Researcher: The target is a bacterial endonuclease: MRAYCVYIIASRSRVIYVGVTNDIVRRVDEHKRGLIPGFTTKYHVTRLVHFEQFANVRDAIAREKEIKGWGRARKIRLIEERNPVWEDLAHLWRGEPQRSS

The starting minibinder is: SAREEREENIVKMFIVFAATIKFNIIGEVRRKGPLRSEKQVEKYVKKLKRKLKKLLKKFKKYKVDAKSERKQRKAVRNATRSLRRVLRKLIQ

The two are predicted to dock like this:
């Protein structure tokens, strides 16, 4: 069984990239390793800040296109609905969350 | 190997579901108004723990090895710590 995810990654300065994948863990790890040439490597866009799961690839592609067409403020509102602090969700599988004091 | 890949995919599915449960709880908090106390934070953390325990039980049907089960439990621990930290920042 495969799950398709539309995802949003961000840099520490909140440069945003929207993508779609059938393997969110591998794709985010690839972004973090700089293995995907282009925009996200150039601007260090590696923090997973949002995702949505789909059973059907066509629905995921349609959602990706919809989100990509939004202005920045609308993308931020989507992120902040469920991730108001812009946490990097990859900590769930990469281990130690960053300490906060 | 094919078995290792299957178990990795099951762990990845668990992680996605666990993150979704955490997301839904944060959404609930934001809809129900501001948190005022650590007691309210711990009430939501208890809710997350209960839902993640049910998710672990649901995933027992896949009969993954001990290493993969440890990764699932690690994701539970990380999600729990994350929710507590996030909700503490939302106390007014």
């Amino acid at each position: 069984m495969r799950a398709y995810c539309v995802y949003i990654i961000a840099s520490r300065s909140r440069v945003i990239y929207v993508g779609v994948t059938n393997d969110i863990v591998r794709r985010v790890d690839e972004h973090k390793r700089g293995l995907i040439p282009g925009f996200t490597t150039k601007y260090h866009v590696t923090r997973l800040v949002h995702f949505e799961q789909f059973a059907n690839v066509r629905d995921a592609i349609a959602r990706e296109k919809e989100i990509k067409g939004w202005g920045r403020a609308r993308k931020i509102r989507l992120i902040e609905e469920r991730n108001p602090v812009w946490e990097d969700l990859a900590h769930l599988w990469r281990g130690e969350p960053q300490r906060s004091s | 190997s094919a078995r290792e890949e299957r178990e990795e995919n099951i762990v990845k599915m668990f992680i996605v579901f666990a993150a979704t449960i955490k997301f839904n709880i944060i959404g609930e908090v934001r809809r129900k108004g501001p948190l005022r106390s650590e007691k309210q934070v711990e009430k939501y953390v208890k809710k997350l723990k209960r839902k993640l325990k049910k998710l672990l039980k649901k995933f027992k049907k896949y009969k993954v090895d001990a290493k993969s089960e440890r990764k699932q439990r690690k994701a539970v621990r990380n999600a729990t710590r994350s929710l507590r930290r996030v909700l503490r920042k939302l106390i007014q």

Modeller: All structures and binding effects here are predictions, not measurements, and may be mistaken.

Researcher: Binder N78, in helix 3, hydrogen-bonds to the target's H91 backbone and rests against L92. Does N78→T damage the interface?

Modeller: No, predicted binding holds. Threonine loses the hydrogen bond but lies against both residues, suggesting that bond is dispensable. The starting design stays.

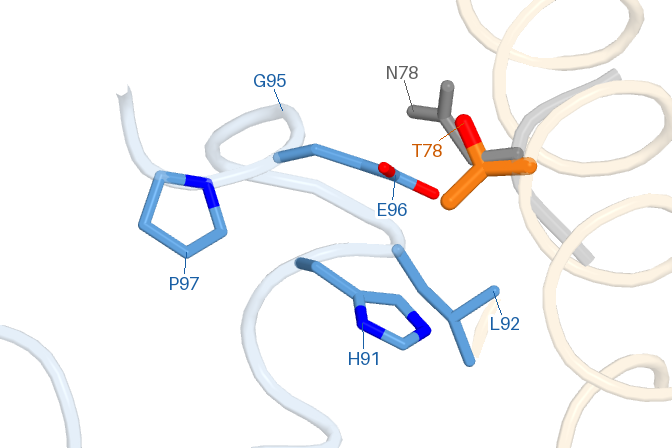
N78→T near target H91 and L92, with the old side chain gray, the new one orange and target residues blue. In every panel, a dashed line is a polar contact in that particular model; the discussion ignores those that don't recur across predictions.

Researcher: Binder R30, in helix 1, grazes target E80, E81 and P84. Is binding worse or better with R30→N?

Modeller: Neither; it is predicted to be about the same, so R30 stays. Asparagine hydrogen-bonds to the E81 backbone, while binder V16 loses contact with target F51, perhaps offsetting that.

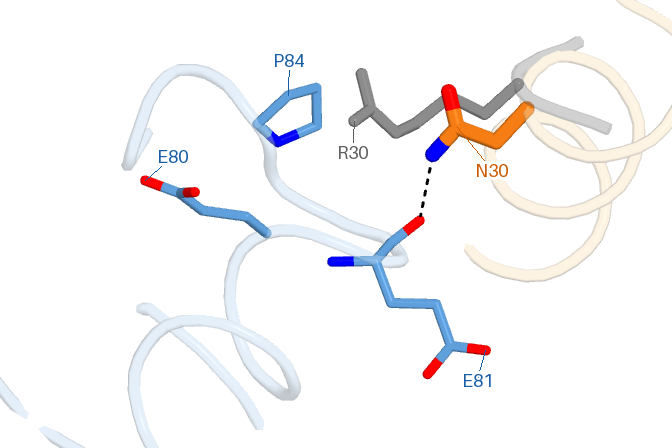
R30→N beside target E80, E81 and P84.

Researcher: Binder A75, in helix 3, just reaches target L92. Is binding preserved, improved or reduced following A75→E?

Modeller: Greatly reduced, in the prediction, with no reliable bound arrangement. A charged carboxylate is probably costly beside the target's hydrophobic L92 and W93.

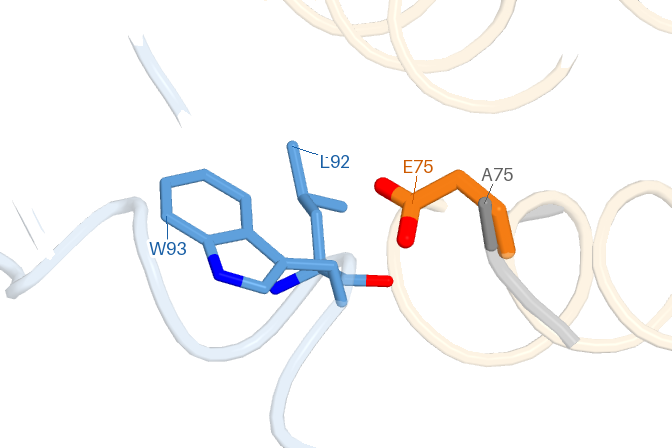
A75→E overlaid on the earlier pose, near target L92 and W93.

Researcher: Binder I15 and I26, in helix 1, contact target L92/W93 and R82 respectively, while R85, in helix 3, forms a salt bridge with target E87. Would I15→V/I26→Y/R85→T make the binder better?

Modeller: Probably not; predicted binding is worse. Valine keeps both partners, and tyrosine contacts R82 and P84 and hydrogen-bonds to E87, but threonine loses the salt bridge. Despite added contacts the combination falls short, and no single edit can be blamed.

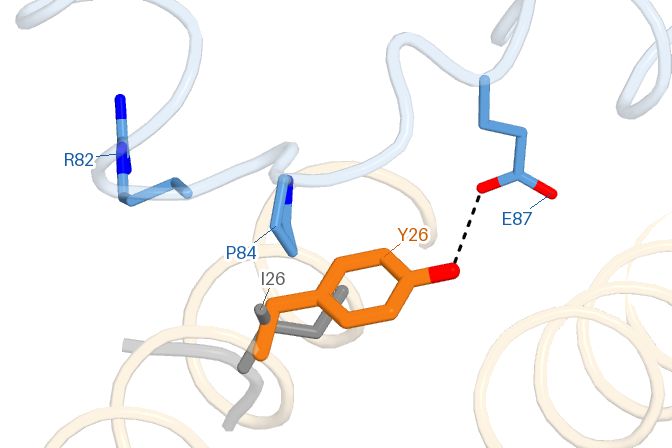
I26→Y with target R82, P84 and E87.

Researcher: Binder F23, in helix 1, sits against target F51, R82 and L89. In helix 3, K74 skims target G95 and R85 pairs with E87. Would F23→W/K74→N/R85→N be preferred over the best design so far?

Modeller: No, the starting design is expected to bind far better. The variant has no dependable placement. Tryptophan may be too bulky there, though the other edits could contribute.

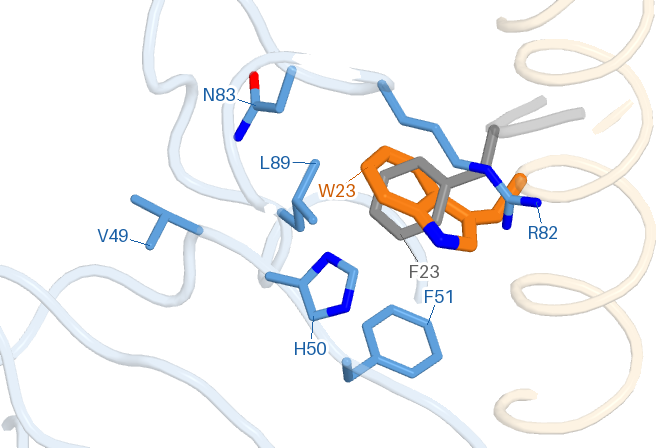
F23→W among target F51, R82 and L89.

Researcher: Should I expect F23→M, at that same site, to leave binding intact or change it?

Modeller: Change it, much for the better, according to the prediction. Methionine keeps all three partners, and binder K22 and N24 gain hydrogen bonds to target H91 and R82, while binder A79 meets L92. A flexible hydrophobic chain probably fits better than a rigid ring, letting its neighbours settle. This becomes the best design so far, and the basis for further edits.

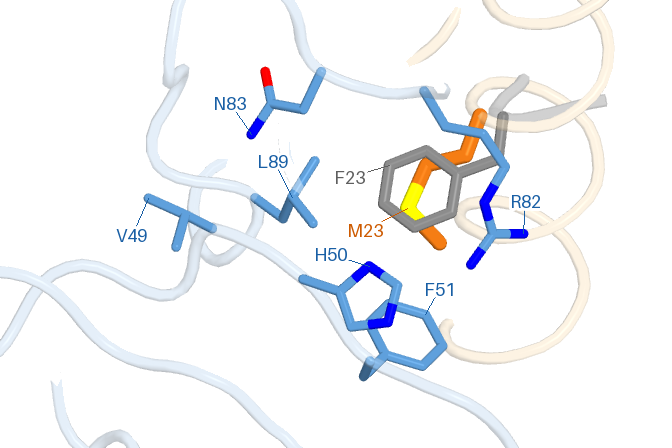
F23→M among target F51, R82 and L89.

Researcher: Binder N24 now hydrogen-bonds to target R82, I26 lies against R82 and P84, and A79 against L92. Does N24→W/I26→N/A79→Q damage the interface?

Modeller: Yes, predicted binding suffers badly, and no convincing complex emerges. Removing a hydrogen-bonding amide while making two nonpolar contacts polar could explain it, but the effects cannot be separated.

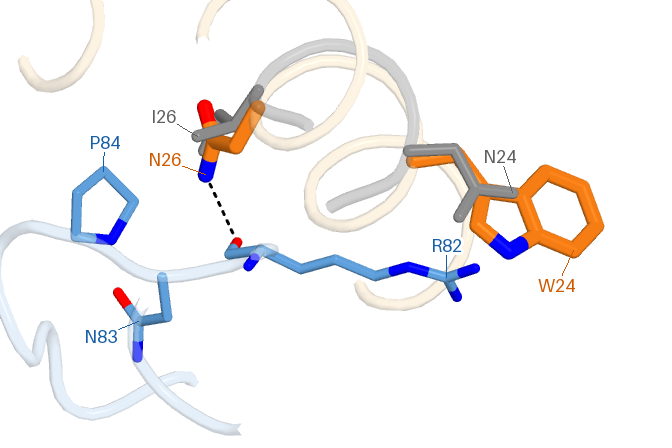
I26→N and N24→W near target R82, N83 and P84.

Researcher: Along binder helix 1, V16 touches target F51 and Q53, M23 meets F51, R82 and L89, and R30 reaches P84 and hydrogen-bonds to the E80 backbone. Is binding worse or better with V16→N/M23→Y/R30→F?

Modeller: Far worse, as modelled, with no trustworthy pose. A ring at 23 may bring crowding, and asparagine is probably a poor partner for F51. Phenylalanine also cannot supply arginine's hydrogen bond.

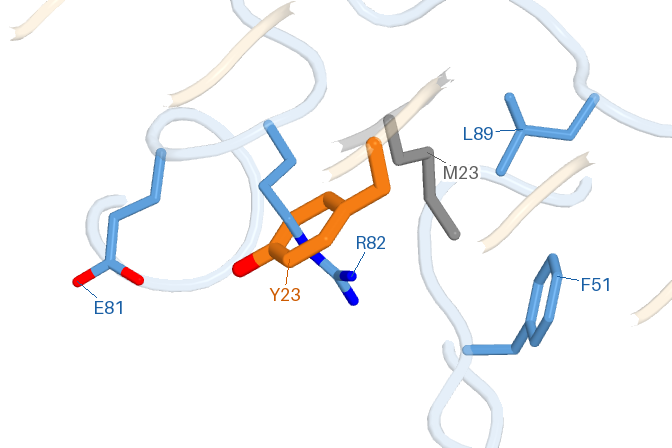
M23→Y overlaid on the earlier pose, near target F51, R82 and L89.

Researcher: Binder R85 forms salt bridges with target E87 and E96. Is binding preserved, improved or reduced following R85→E?

Modeller: Preserved, in the prediction. Glutamate makes no lasting target contact, so these bridges apparently add little, perhaps because water competes for the charges. R85 is retained.

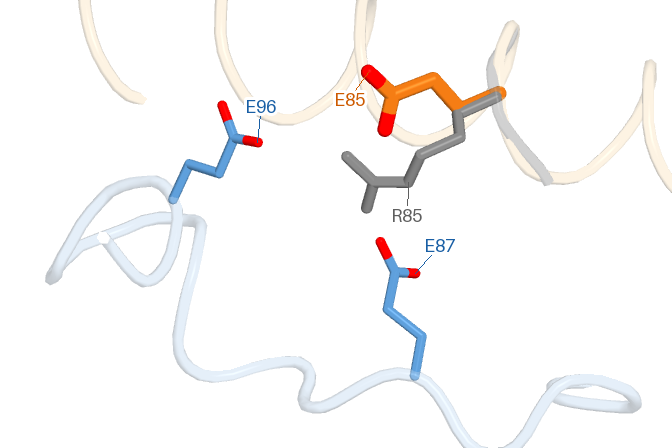
R85→E with target E87 and E96.

Researcher: Binder K74 now brushes target W93. Would K74→R make the binder better?

Modeller: Probably not; predicted binding looks unchanged. Arginine keeps the charge and the same glancing contact, so it likely offers nothing new. K74 stays.

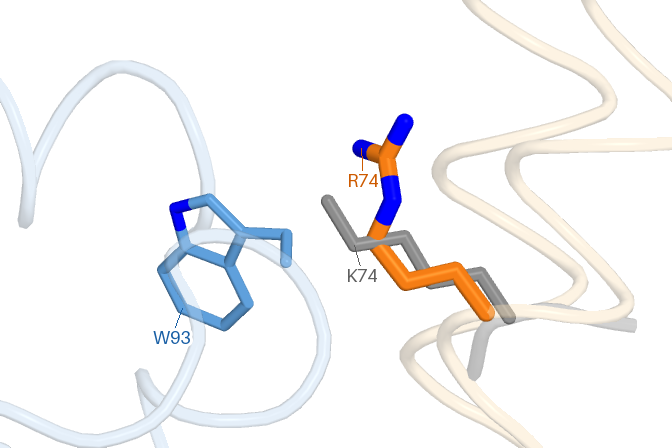
K74→R beside target W93.

Researcher: Binder N24 hydrogen-bonds to target R82, R85 pairs with E87 and E96, and V86 touches target V85. Would N24→E/R85→A/V86→I be preferred?

Modeller: No, the best design so far is predicted to bind far better. Isoleucine keeps its contact, but alanine loses the bridges and glutamate hardly reaches R82. Binder M23 also loses target L89. Since position 85 tolerates charge reversal, the edits at 24 or 86 are likelier causes.

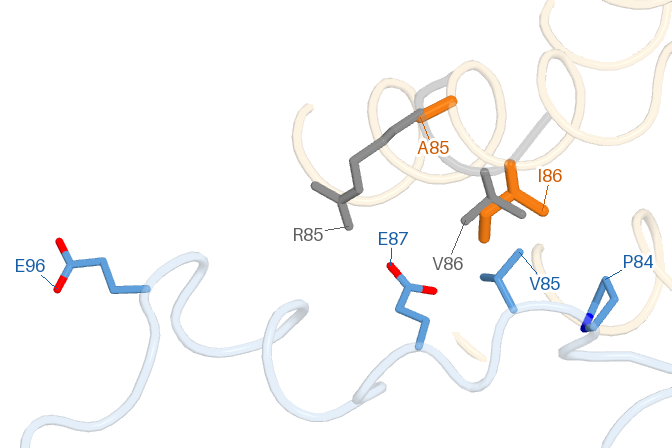
V86→I and R85→A near target V85, E87 and E96.

Researcher: Binder V16 contacts target F51 and Q53. In helix 3, S82 hydrogen-bonds to target E87 and H91, and K89 leans on V85. Should I expect V16→L/S82→N/K89→R to leave binding intact or change it?

Modeller: Change it, for the worse, as computed. Leucine adds target I24 and arginine keeps V85, but binder positions 82 and 78 both lose hydrogen bonds to H91. The larger side chains may shift how the helices sit.

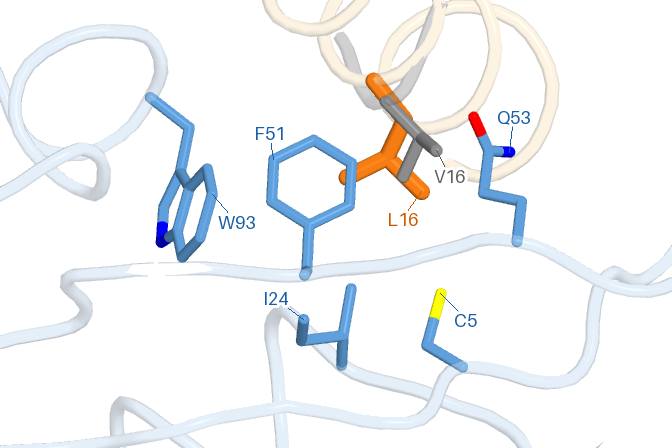
V16→L among target I24, F51 and Q53.

Researcher: Binder M23 nestles against target F51, R82 and L89. Does M23→W alone damage the interface?

Modeller: Yes, binding is expected to suffer greatly. Tryptophan keeps those partners and adds target H50, yet binder K22 and N24 lose their hydrogen bonds and I26 loses target P84. The large ring probably props its neighbours away, consistent with the earlier rounds at this position.

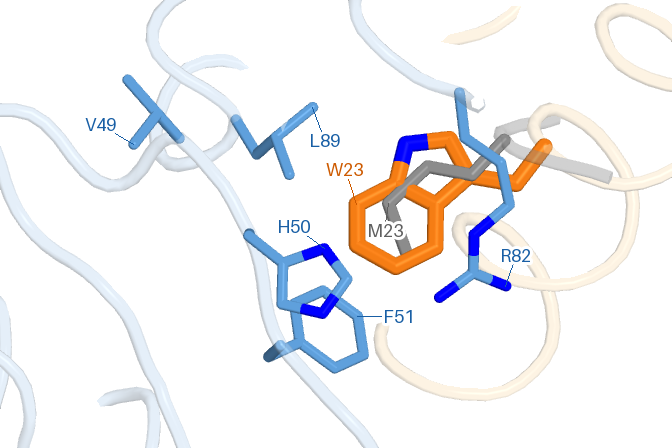
M23→W among target H50, F51, R82 and L89.

Researcher: Binder R81, in helix 3, forms a salt bridge with target E96. Is binding worse or better with R81→S?

Modeller: Worse, by prediction. Serine finds no stable partner, and binder helix 1 loses contacts with target M1, D23 and H91. Unlike those from R85, this bridge may help position the binder.

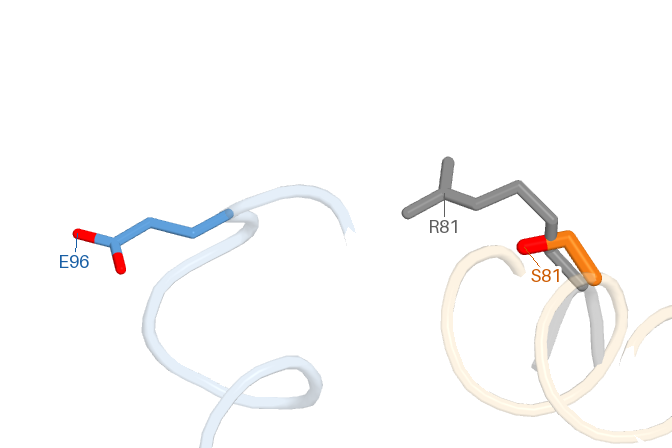
R81→S beside target E96.

Researcher: Binder F17, in helix 1, grazes target Q53, and R30 engages the E80 backbone and P84. R50, in helix 2, has no regular target partner. Is binding preserved, improved or reduced following F17→K/R30→K/R50→K?

Modeller: Preserved, as modelled. K30 keeps the backbone hydrogen bond and lies against target E81, apparently standing in for arginine, while K17 and K50 make no persistent contact. These edits are not carried forward.

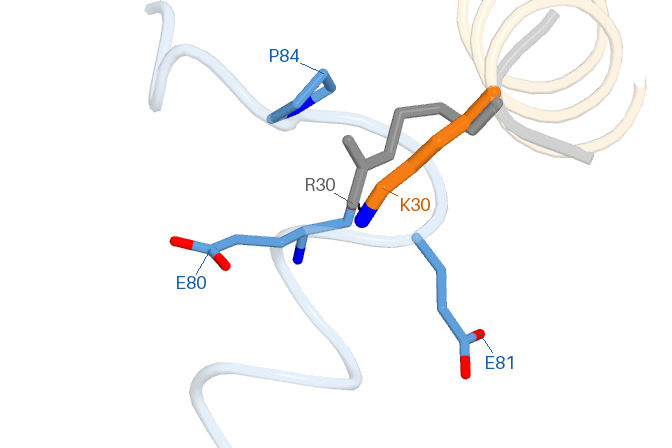
R30→K with target E80, E81 and P84.

Researcher: Binder I26 rests on target R82 and P84. Would I26→K make the binder better?

Modeller: Probably not; predicted binding is far worse. Lysine gains a hydrogen bond to target N83 and a salt bridge with E87, but gives up isoleucine's packing, and binder K22 and S82 lose their bonds to target H91. The new polar contacts seem a poor exchange for that fit.

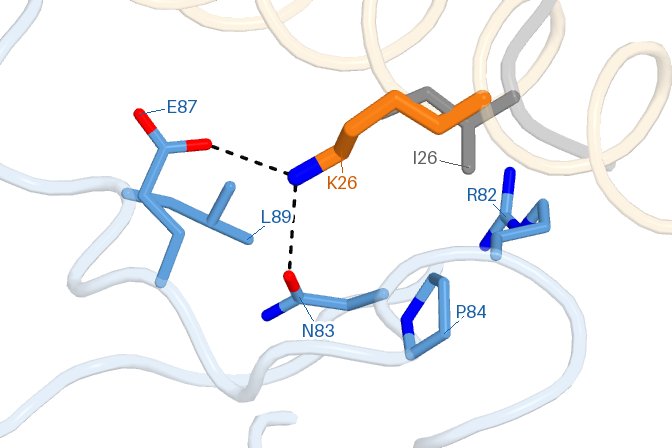
I26→K near target R82, N83, P84 and E87.

Researcher: Binder A19, in helix 1, touches target F51, and A75 just reaches L92. Q40, in helix 2, makes no consistent target contact. Would A19→L/Q40→E/A75→L be preferred over the best design so far?

Modeller: Yes, it is predicted to bind better, and the edits are kept. L19 contacts target F51, L89 and L92, L75 covers L92 and W93, and E40 stays unengaged. Fuller hydrophobic packing probably outweighs two lost hydrogen bonds to target H91, though no edit can be credited alone.

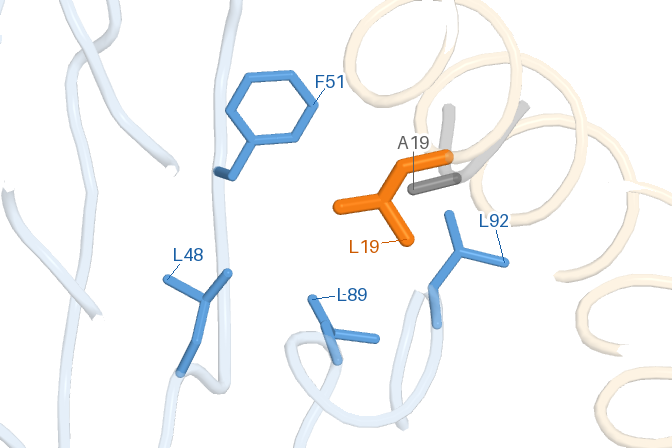
A19→L among target L48, F51, L89 and L92.

Researcher: Which design is best overall?

Modeller: The one carrying A19→L/F23→M/Q40→E/A75→L, predicted to bind far better than the start: SAREEREENIVKMFIVFALTIKMNIIGEVRRKGPLRSEKEVEKYVKKLKRKLKKLLKKFKKYKVDAKSERKQRKLVRNATRSLRRVLRKLIQ

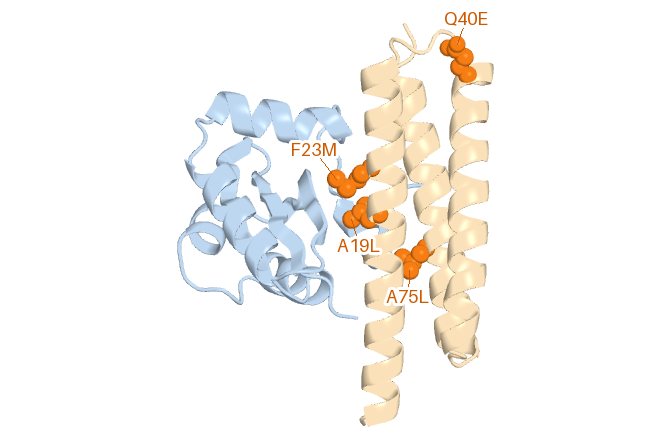
The final complex, with the target pale blue, the binder pale orange and side chains that differ from the start as orange spheres.

Researcher: What does this target want from a binder?

Modeller: The predictions favor nonaromatic, hydrophobic side chains from helices 1 and 3 against target F51, L89, L92 and W93. Methionine at binder position 23 has the clearest support, flanked by I15, V16 and the jointly introduced leucines at 19 and 75. Isoleucine suits position 26, against target R82 and P84.

Around that core, they favor keeping binder R81 and the polar pairings of binder K12 with target D23, N24 with R82, and K22 and S82 with E87, though those pairings are not tested singly. Binder positions 30, 74, 78 and 85 tolerate the single edits tried. The predictions argue against rings at 23, lysine at 26 and glutamate at 75, and suggest that an added contact is worth little if it dislodges its neighbours.